Engineer: The target is a bacterial HipA N-terminal subdomain 1 domain-containing protein: MTDDSFTPRSAHVCVNHQKAGILTELKRGYHYQFLYLPDYEGSSISLTMPVRSEPYIYDRFPPFFDGLLPEGNHLEALLRQAKLDRDDYFGQLIAVGKDMVGAVSVEGISSWTDV

The starting nanobody, numbered sequentially along its chain, is: QVQLQESGGGLVQPGGSLRLSCAASGFSLSSFIMSWVRQAPGEGREWVSAITPVLDRTYYADSVKGRFTIARDNVKNTLYLLMDSLKSDDTAVYYCARLLFLSADLDYIDIWGQGTQVTVSS

Co-folded model of the target and the binder:
């Protein structure tokens, strides 16, 4: 009962501008799910994450997405300008996720801001 | 194929309790974010509760918080909604649903059950 205040965060993950799946942070910094959309028929996001109907579950920030994060001076600039914590990997991913290096892009979903 | 089938609805007096069940087939519900949604007479559908995979974190709409409990039995592949202190406002058809991600937006449900009627009346 210690984490009732945490709200999971989600993002659309696109391959070649087509929505492929959803990345969800289930617990800040620890548990992540990637789920391909049920009707998705495009390329996988990674050779190690083939398209399937079952989610991928991780007990840490998934390695594929970790590889998309900035490092060094780019990271330091991002953390300062976006006011992000160094361990907020999901927040870092969203901040840079529209930069189209390669086929994969990421865009946050505002699931808990319904009005 | 993949299916969700609810049961356990019925007529109950105000202040009473019910347990709804949702049997999943064709997939393991332990791997997905699962939810309950309800539809009162003449109203739209309203998200009620959700449970996440792995840590079984639970979430509730404010209207049911403290009275309802969502639970999962992975051996039986069954989702539950334990409803206590029922009020007339809880009268609705209750649906079990599989979410693409944790959201109150019903557009992100990819599998719906057929629903079970709960009626709270004196």
């Amino acid at each position: 009962m210690t984490d009732d205040s945490f709200t999971p965060r989600s993002a659309h993950v696109c391959v070649n501008h087509q929505k492929a799946g959803i990345l969800t942070e289930l617990k800040r910094g620890y548990h992540y799910q990637f789920l391909y959309l049920p009707d998705y028929e495009g390329s996988s996001i990674s050779l190690t994450m083939p398209v399937r109907s079952e989610p991928y579950i991780y007990d840490r920030f998934p390695p594929f997405f970790d590889g998309l994060l900035p490092e060094g001076n780019h990271l330091e600039a991002l953390l300062r300008q976006a006011k992000l914590d160094r361990d907020d990997y999901f927040g870092q991913l969203i901040a840079v996720g529209k930069d189209m290096v390669g086929a994969v892009s990421v865009e946050g979903i505002s699931s808990w801001t319904d009005v | 194929q993949v299916q969700l089938q609810e049961s356990g609805g019925g007529l109950v007096q105000p202040g009473g309790s019910l347990r709804l069940s949702c049997a999943a087939s064709g997939f393991s519900l332990s791997s997905f974010i699962m939810s309950w949604v309800r539809q009162a007479p003449g109203e739209g559908r309203e998200w009620v509760s959700a449970i996440t995979p792995v840590l079984d974190r639970t979430y509730y709409a404010d209207s049911v918080k403290g009275r309802f409990t969502i639970a999962r039995d992975n051996v039986k592949n069954t989702l539950y909604l334990l409803m206590d202190s029922l009020k007339s406002d809880d009268t609705a058809v209750y649906y079990c649903a599989r979410l693409l991600f944790l959201s109150a937006d019903l557009d992100y449900i990819d599998i719906w059950g057929q629903g079970t009627q709960v009626t709270v009346s004196s």

Analyst: All structures and outcomes here are computed predictions rather than measurements, and real binding may differ.

Engineer: The first candidate changes the binder's serine 31 to arginine, aspartate 105 to asparagine and isoleucine 109 to valine. What happens?

Analyst: Together they are predicted to strengthen binding, and this becomes the current lead. In CDR1, Arg31 keeps serine's contacts with target Gln33 and Pro55. It adds a salt bridge to Glu54, a hydrogen bond to the Pro55 backbone and packing against Ile57, though it nears the positive Arg52. In CDR3, Asn105 gains contact with target Val115, while Val109 has no steady partner. Arginine looks the likeliest contributor, but the three changes aren't separated.

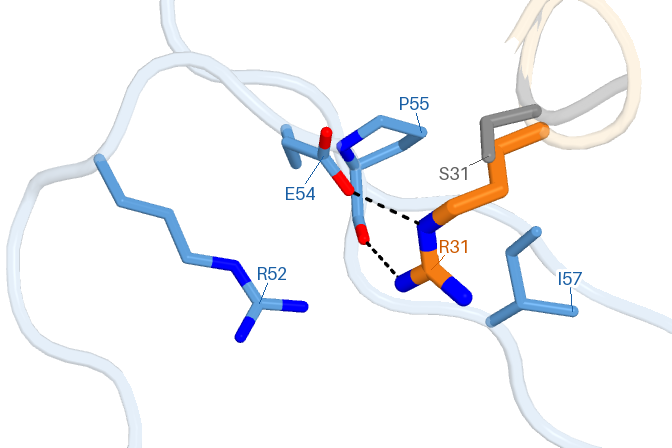
Serine 31 to arginine, with the old side chain gray, the new one orange, and target Arg52, Glu54, Pro55 and Ile57 blue. Each close-up shows one of several predicted models, with close polar atoms joined by dashes; only those that persist from model to model count as bonds in the text.

Engineer: What about valine 54 to tyrosine, in CDR2?

Analyst: That is predicted to weaken binding, so valine stays. Val54 rests against target His31, whereas tyrosine lies against Ile57, and the binder's Arg31 loses its backbone hydrogen bond to target Gln33. The ring may not fit where valine sits.

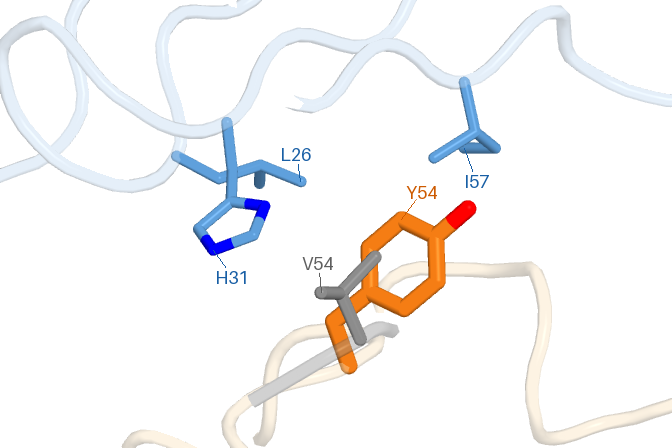
Valine 54 to tyrosine, with target Leu26, His31 and Ile57.

Engineer: And valine 54 to aspartate?

Analyst: Predicted binding weakens here too. Aspartate leaves target His31 and only grazes Ile57, while the binder's Arg57 ends up near the like-charged target Lys27. Both replacements give up His31, which suggests that a compact nonpolar side chain suits this spot.

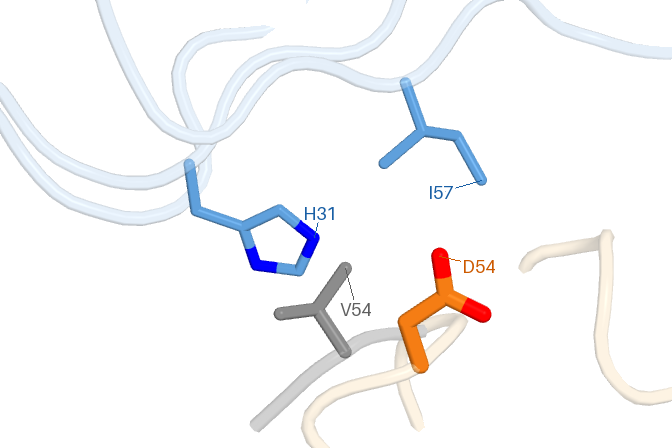
Valine 54 to aspartate, beside target His31 and Ile57.

Engineer: In CDR3, what does aspartate 110 to arginine do?

Analyst: It leaves predicted binding about the same, and aspartate is kept. Arginine makes fuller contact with target Pro38, which aspartate only brushes, but the backbone bond from binder Arg31 to target Gln33 goes. Charge seems to matter little at this position.

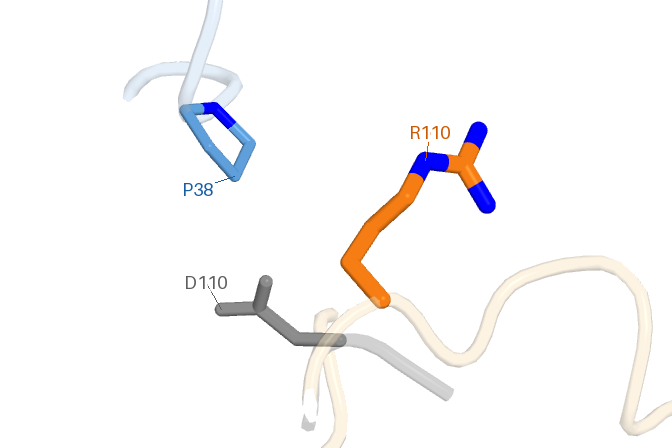
Aspartate 110 to arginine, next to target Pro38.

Engineer: Suppose a candidate combines proline 53 to valine, leucine 100 to aspartate and leucine 102 to phenylalanine.

Analyst: The combination is predicted to weaken binding greatly and is set aside. In the current lead, Pro53 touches target Leu26, Leu100 touches Ile22 and Pro38, and Leu102 touches Pro8 and Trp112. The candidate can't be placed reliably on the target, so its contacts are unknown. A charge facing Leu100's nonpolar partners could be costly, but no single change can be blamed.

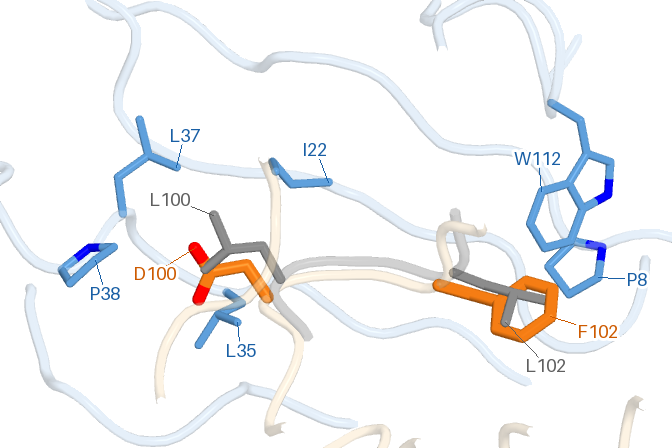
Leucine 102 to phenylalanine and leucine 100 to aspartate, laid onto the earlier design's pose, with target Pro8, Ile22, Pro38 and Trp112.

Engineer: How does alanine 104 to isoleucine fare?

Analyst: This CDR3 change is predicted to strengthen binding and joins the current lead. Alanine touches only target Trp112. Isoleucine also reaches Thr113 and Val115, and its backbone forms a hydrogen bond with that of Trp112. The larger nonpolar side chain plausibly holds the target's C-terminal stretch where the two backbones can pair.

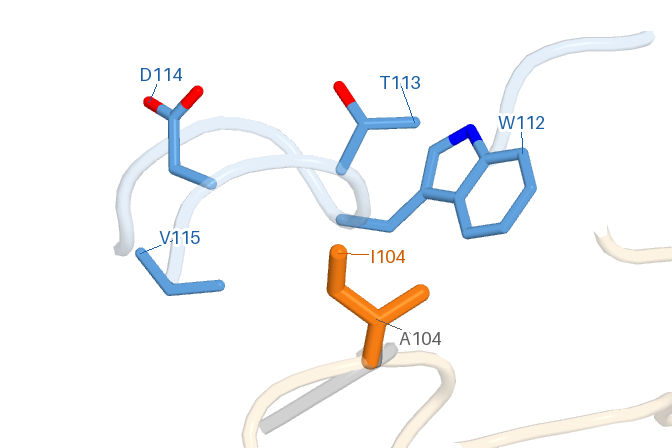
Alanine 104 to isoleucine, with target Trp112, Thr113, Asp114 and Val115.

Engineer: Back in CDR2, what about arginine 57 to tyrosine?

Analyst: Binding is predicted to hold about level, so arginine remains. Arg57 lies against target Phe6 but close to the positive Lys27. Tyrosine trades Phe6 for Met1 and Lys27, hydrogen bonding to the lysine, and binder Val54 picks up target Ile57. The gains and losses may simply cancel.

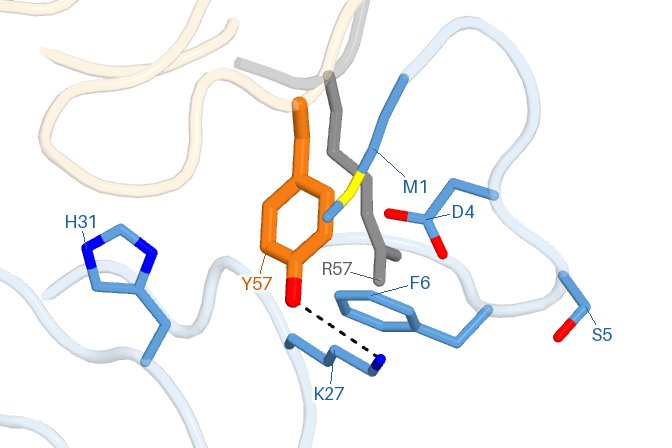
Arginine 57 to tyrosine, with target residues including Met1, Phe6 and Lys27.

Engineer: And serine 103 to glutamate, in CDR3?

Analyst: It is predicted to weaken binding sharply, and serine stays. Serine only skims target Trp112 and Asp114, and glutamate similarly skims Ser110 and Trp112, so their own contacts explain little. Elsewhere, binder Ile104 loses its backbone bond to Trp112 and its contact with Val115, and binder Arg31 leaves target Ile57. A longer, negative side chain near target Asp114 may unsettle the loop.

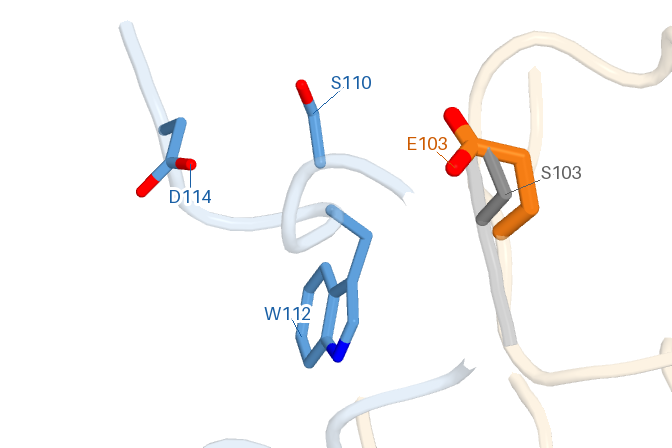
Serine 103 to glutamate, near target Ser110, Trp112 and Asp114.

Engineer: Take arginine 57 to tyrosine, leucine 102 to histidine and tyrosine 108 to phenylalanine together.

Analyst: Much weaker binding is predicted, and none is carried forward. Tyr57 hydrogen bonds to target Lys27, His102 keeps Pro8 but loses Trp112, and Phe108 gives up a faint contact with His12. Target Trp112 also loses binder Trp47, Tyr59 and the backbone bond from Ile104. Since Tyr57 alone is about neutral, suspicion falls on the other two, particularly the polar histidine, though neither is isolated.

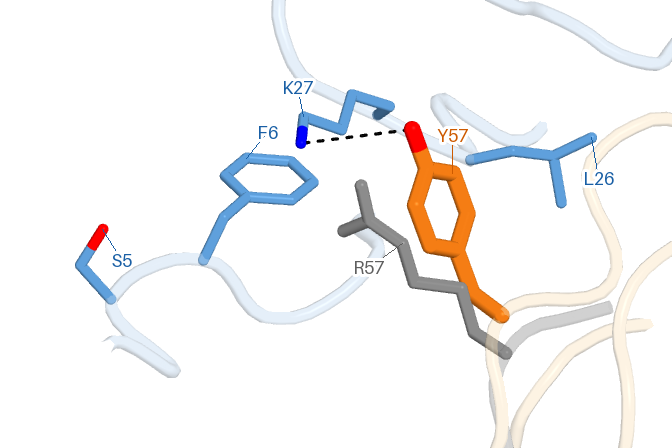
Arginine 57 to tyrosine, with target Ser5, Phe6, Leu26 and Lys27.

Engineer: What about phenylalanine 32 to methionine, leucine 55 to glutamine and isoleucine 104 to tyrosine?

Analyst: These are predicted to weaken binding severely, so the current lead stands. There, Phe32 meets target Leu35 and Pro55, Leu55 meets Lys27 and His31, and Ile104 lies along Trp112, Thr113 and Val115. The candidate has no dependable bound arrangement. Altering nonpolar contacts in all three CDRs may be too much, but the individual costs are unknown.

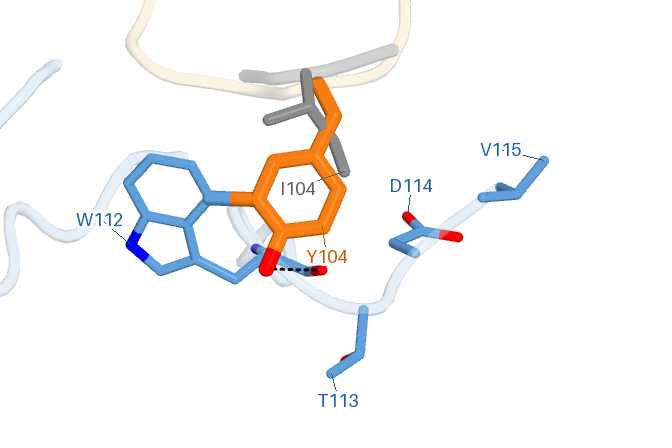
Isoleucine 104 to tyrosine, with target Trp112 through Val115.

Engineer: How about phenylalanine 101 to methionine, in CDR3?

Analyst: Predicted binding strengthens, and the current lead takes on Met101. It touches the same target residues as phenylalanine: Ser10, Ile22 and Ile109. The difference appears at binder Tyr108, which gains a hydrogen bond to target His12 and packing against Ile22. A slimmer, flexible side chain may cover the same patch while letting the tyrosine settle in.

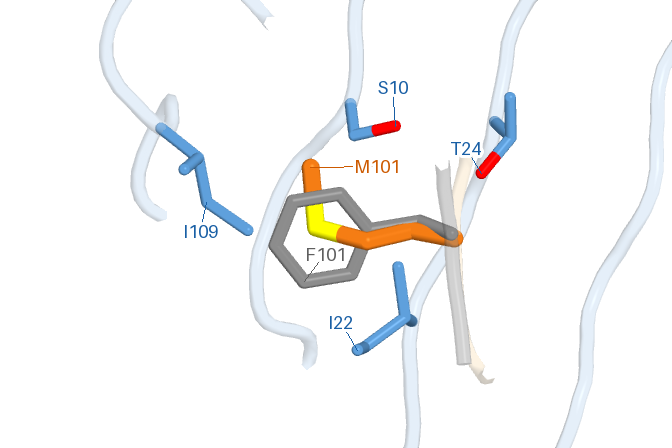
Phenylalanine 101 to methionine, with target Ser10, Ile22, Thr24 and Ile109.

Engineer: What does arginine 57 to aspartate do?

Analyst: It makes little difference to predicted binding and isn't adopted. Arginine's packing and hydrogen bond with target Phe6 give way to a salt bridge with Lys27, and binder Ile33, Pro53 and Val54 gain contacts. However, binder Arg31 loses its bonds to target Glu54 and Pro55, and Ile104 loses its backbone bond to Trp112. A new salt bridge need not bring a net gain when other contacts loosen.

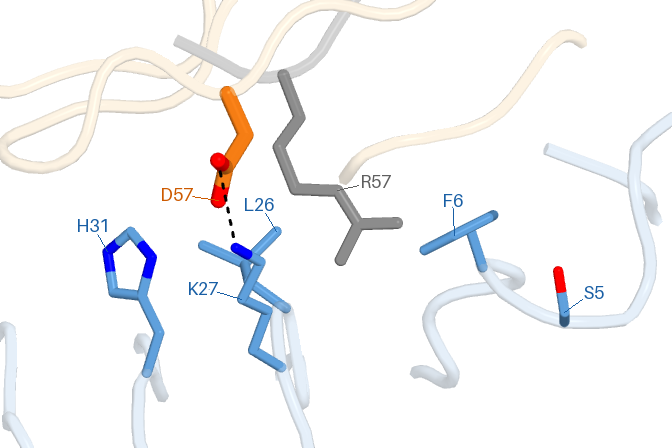
Arginine 57 to aspartate, with target residues including Phe6, Lys27 and His31.

Engineer: And isoleucine 104 to leucine?

Analyst: Predicted binding is essentially unchanged, so isoleucine stays. Leucine preserves the backbone bond and the packing against target Trp112, Thr113 and Val115, though not Asp114. Binder Asn105 loses Val115, while Ile33 and Leu55 gain target Leu26 and Lys27, respectively. Either branched nonpolar side chain seems to serve.

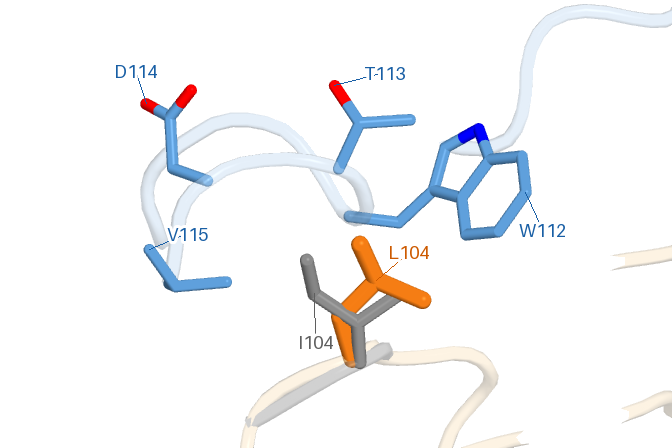
Isoleucine 104 to leucine, alongside target Trp112 through Val115.

Engineer: What happens with tyrosine 59 to arginine, in CDR2?

Analyst: The change is predicted to weaken binding and is dropped. Tyrosine spans target Pro8 and Trp112, whereas arginine keeps only Trp112. Binder Ile104 also loses its backbone bond, and Arg57 comes close to target Lys27. An aromatic face probably suits these two rings better than a flexible, charged chain.

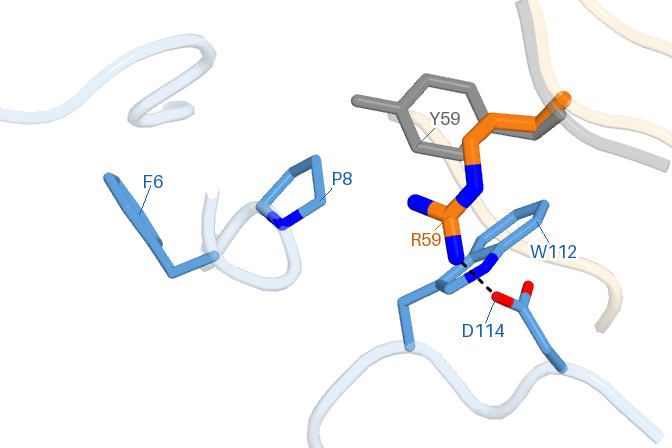
Tyrosine 59 to arginine, with target Phe6, Pro8, Trp112 and Asp114.

Engineer: What about leucine 102 to glutamine?

Analyst: Binding is predicted to weaken greatly, so leucine is retained. Glutamine keeps target Pro8 but leaves Trp112 for Phe6, hydrogen bonding to its backbone. The nanobody shifts on the target: its framework Trp47 also moves from Trp112 to Phe6, and its Thr52 loses target Leu26. The new hydrogen bond apparently can't replace leucine's nonpolar fit against Pro8 and Trp112.

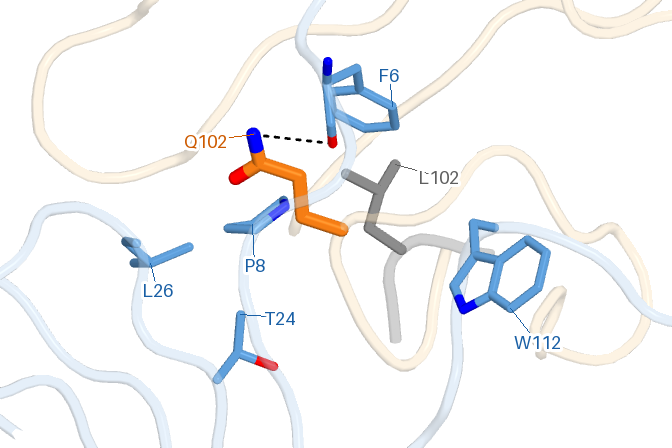
Leucine 102 to glutamine, with target residues including Phe6, Pro8 and Trp112.

Engineer: And leucine 102 to phenylalanine on its own?

Analyst: It is predicted to weaken binding, though less than glutamine, and leucine stays. The ring lies against target Thr7 and Pro8 and misses Trp112, which also loses binder Tyr59 and the backbone bond from Ile104. Histidine, glutamine and phenylalanine all forfeit Trp112, so shape seems to matter here as well as nonpolar character.

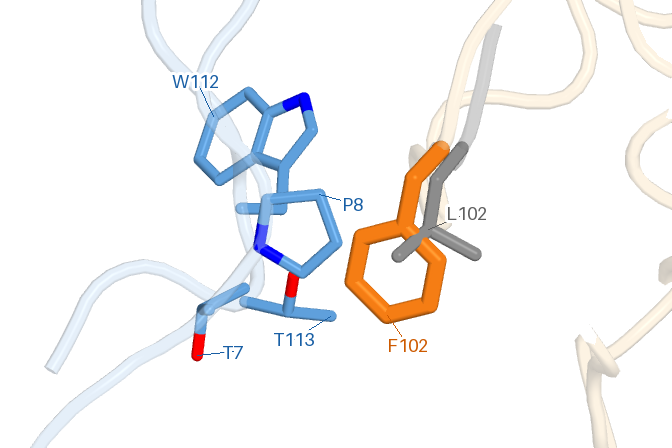
Leucine 102 to phenylalanine, with target Thr7, Pro8, Trp112 and Thr113.

Engineer: Which design comes out best overall?

Analyst: The one carrying serine 31 to arginine, phenylalanine 101 to methionine, alanine 104 to isoleucine, aspartate 105 to asparagine and isoleucine 109 to valine. It is predicted to bind much more strongly than the start, with a confidently modelled interface.

Its sequence is: QVQLQESGGGLVQPGGSLRLSCAASGFSLSRFIMSWVRQAPGEGREWVSAITPVLDRTYYADSVKGRFTIARDNVKNTLYLLMDSLKSDDTAVYYCARLLMLSINLDYVDIWGQGTQVTVSS

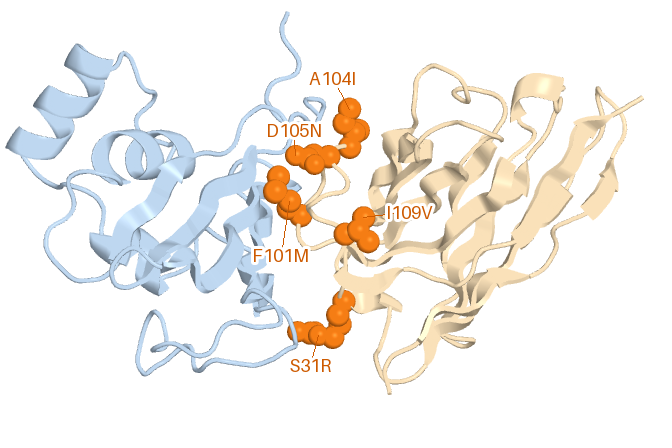
The whole final complex, with the target pale blue, the binder pale orange and the side chains that differ from the start as orange spheres.

Engineer: So what does this target want from a binder?

Analyst: The predictions favor close nonpolar packing around target Pro8 and Trp112. That means leucine at binder position 102 and tyrosine at 59, with Trp47 alongside. At 104 they favor isoleucine or leucine, lying along the target's C-terminal stretch and pairing with its backbone.

On the target's strands, they prefer flexible methionine at 101, with binder Tyr108 reaching His12, and compact valine at 54 against His31. The best design also sets its Arg31 against target Glu54, Phe32 against Leu35 and Leu100 against Pro38, although those positions change only in combinations. Binder positions 57 and 110 are more forgiving, each tolerating a charge reversal.

The predictions disfavor glutamate at 103, arginine at 59, tyrosine or aspartate at 54, and polar or aromatic replacements at 102, which pull away from target Trp112.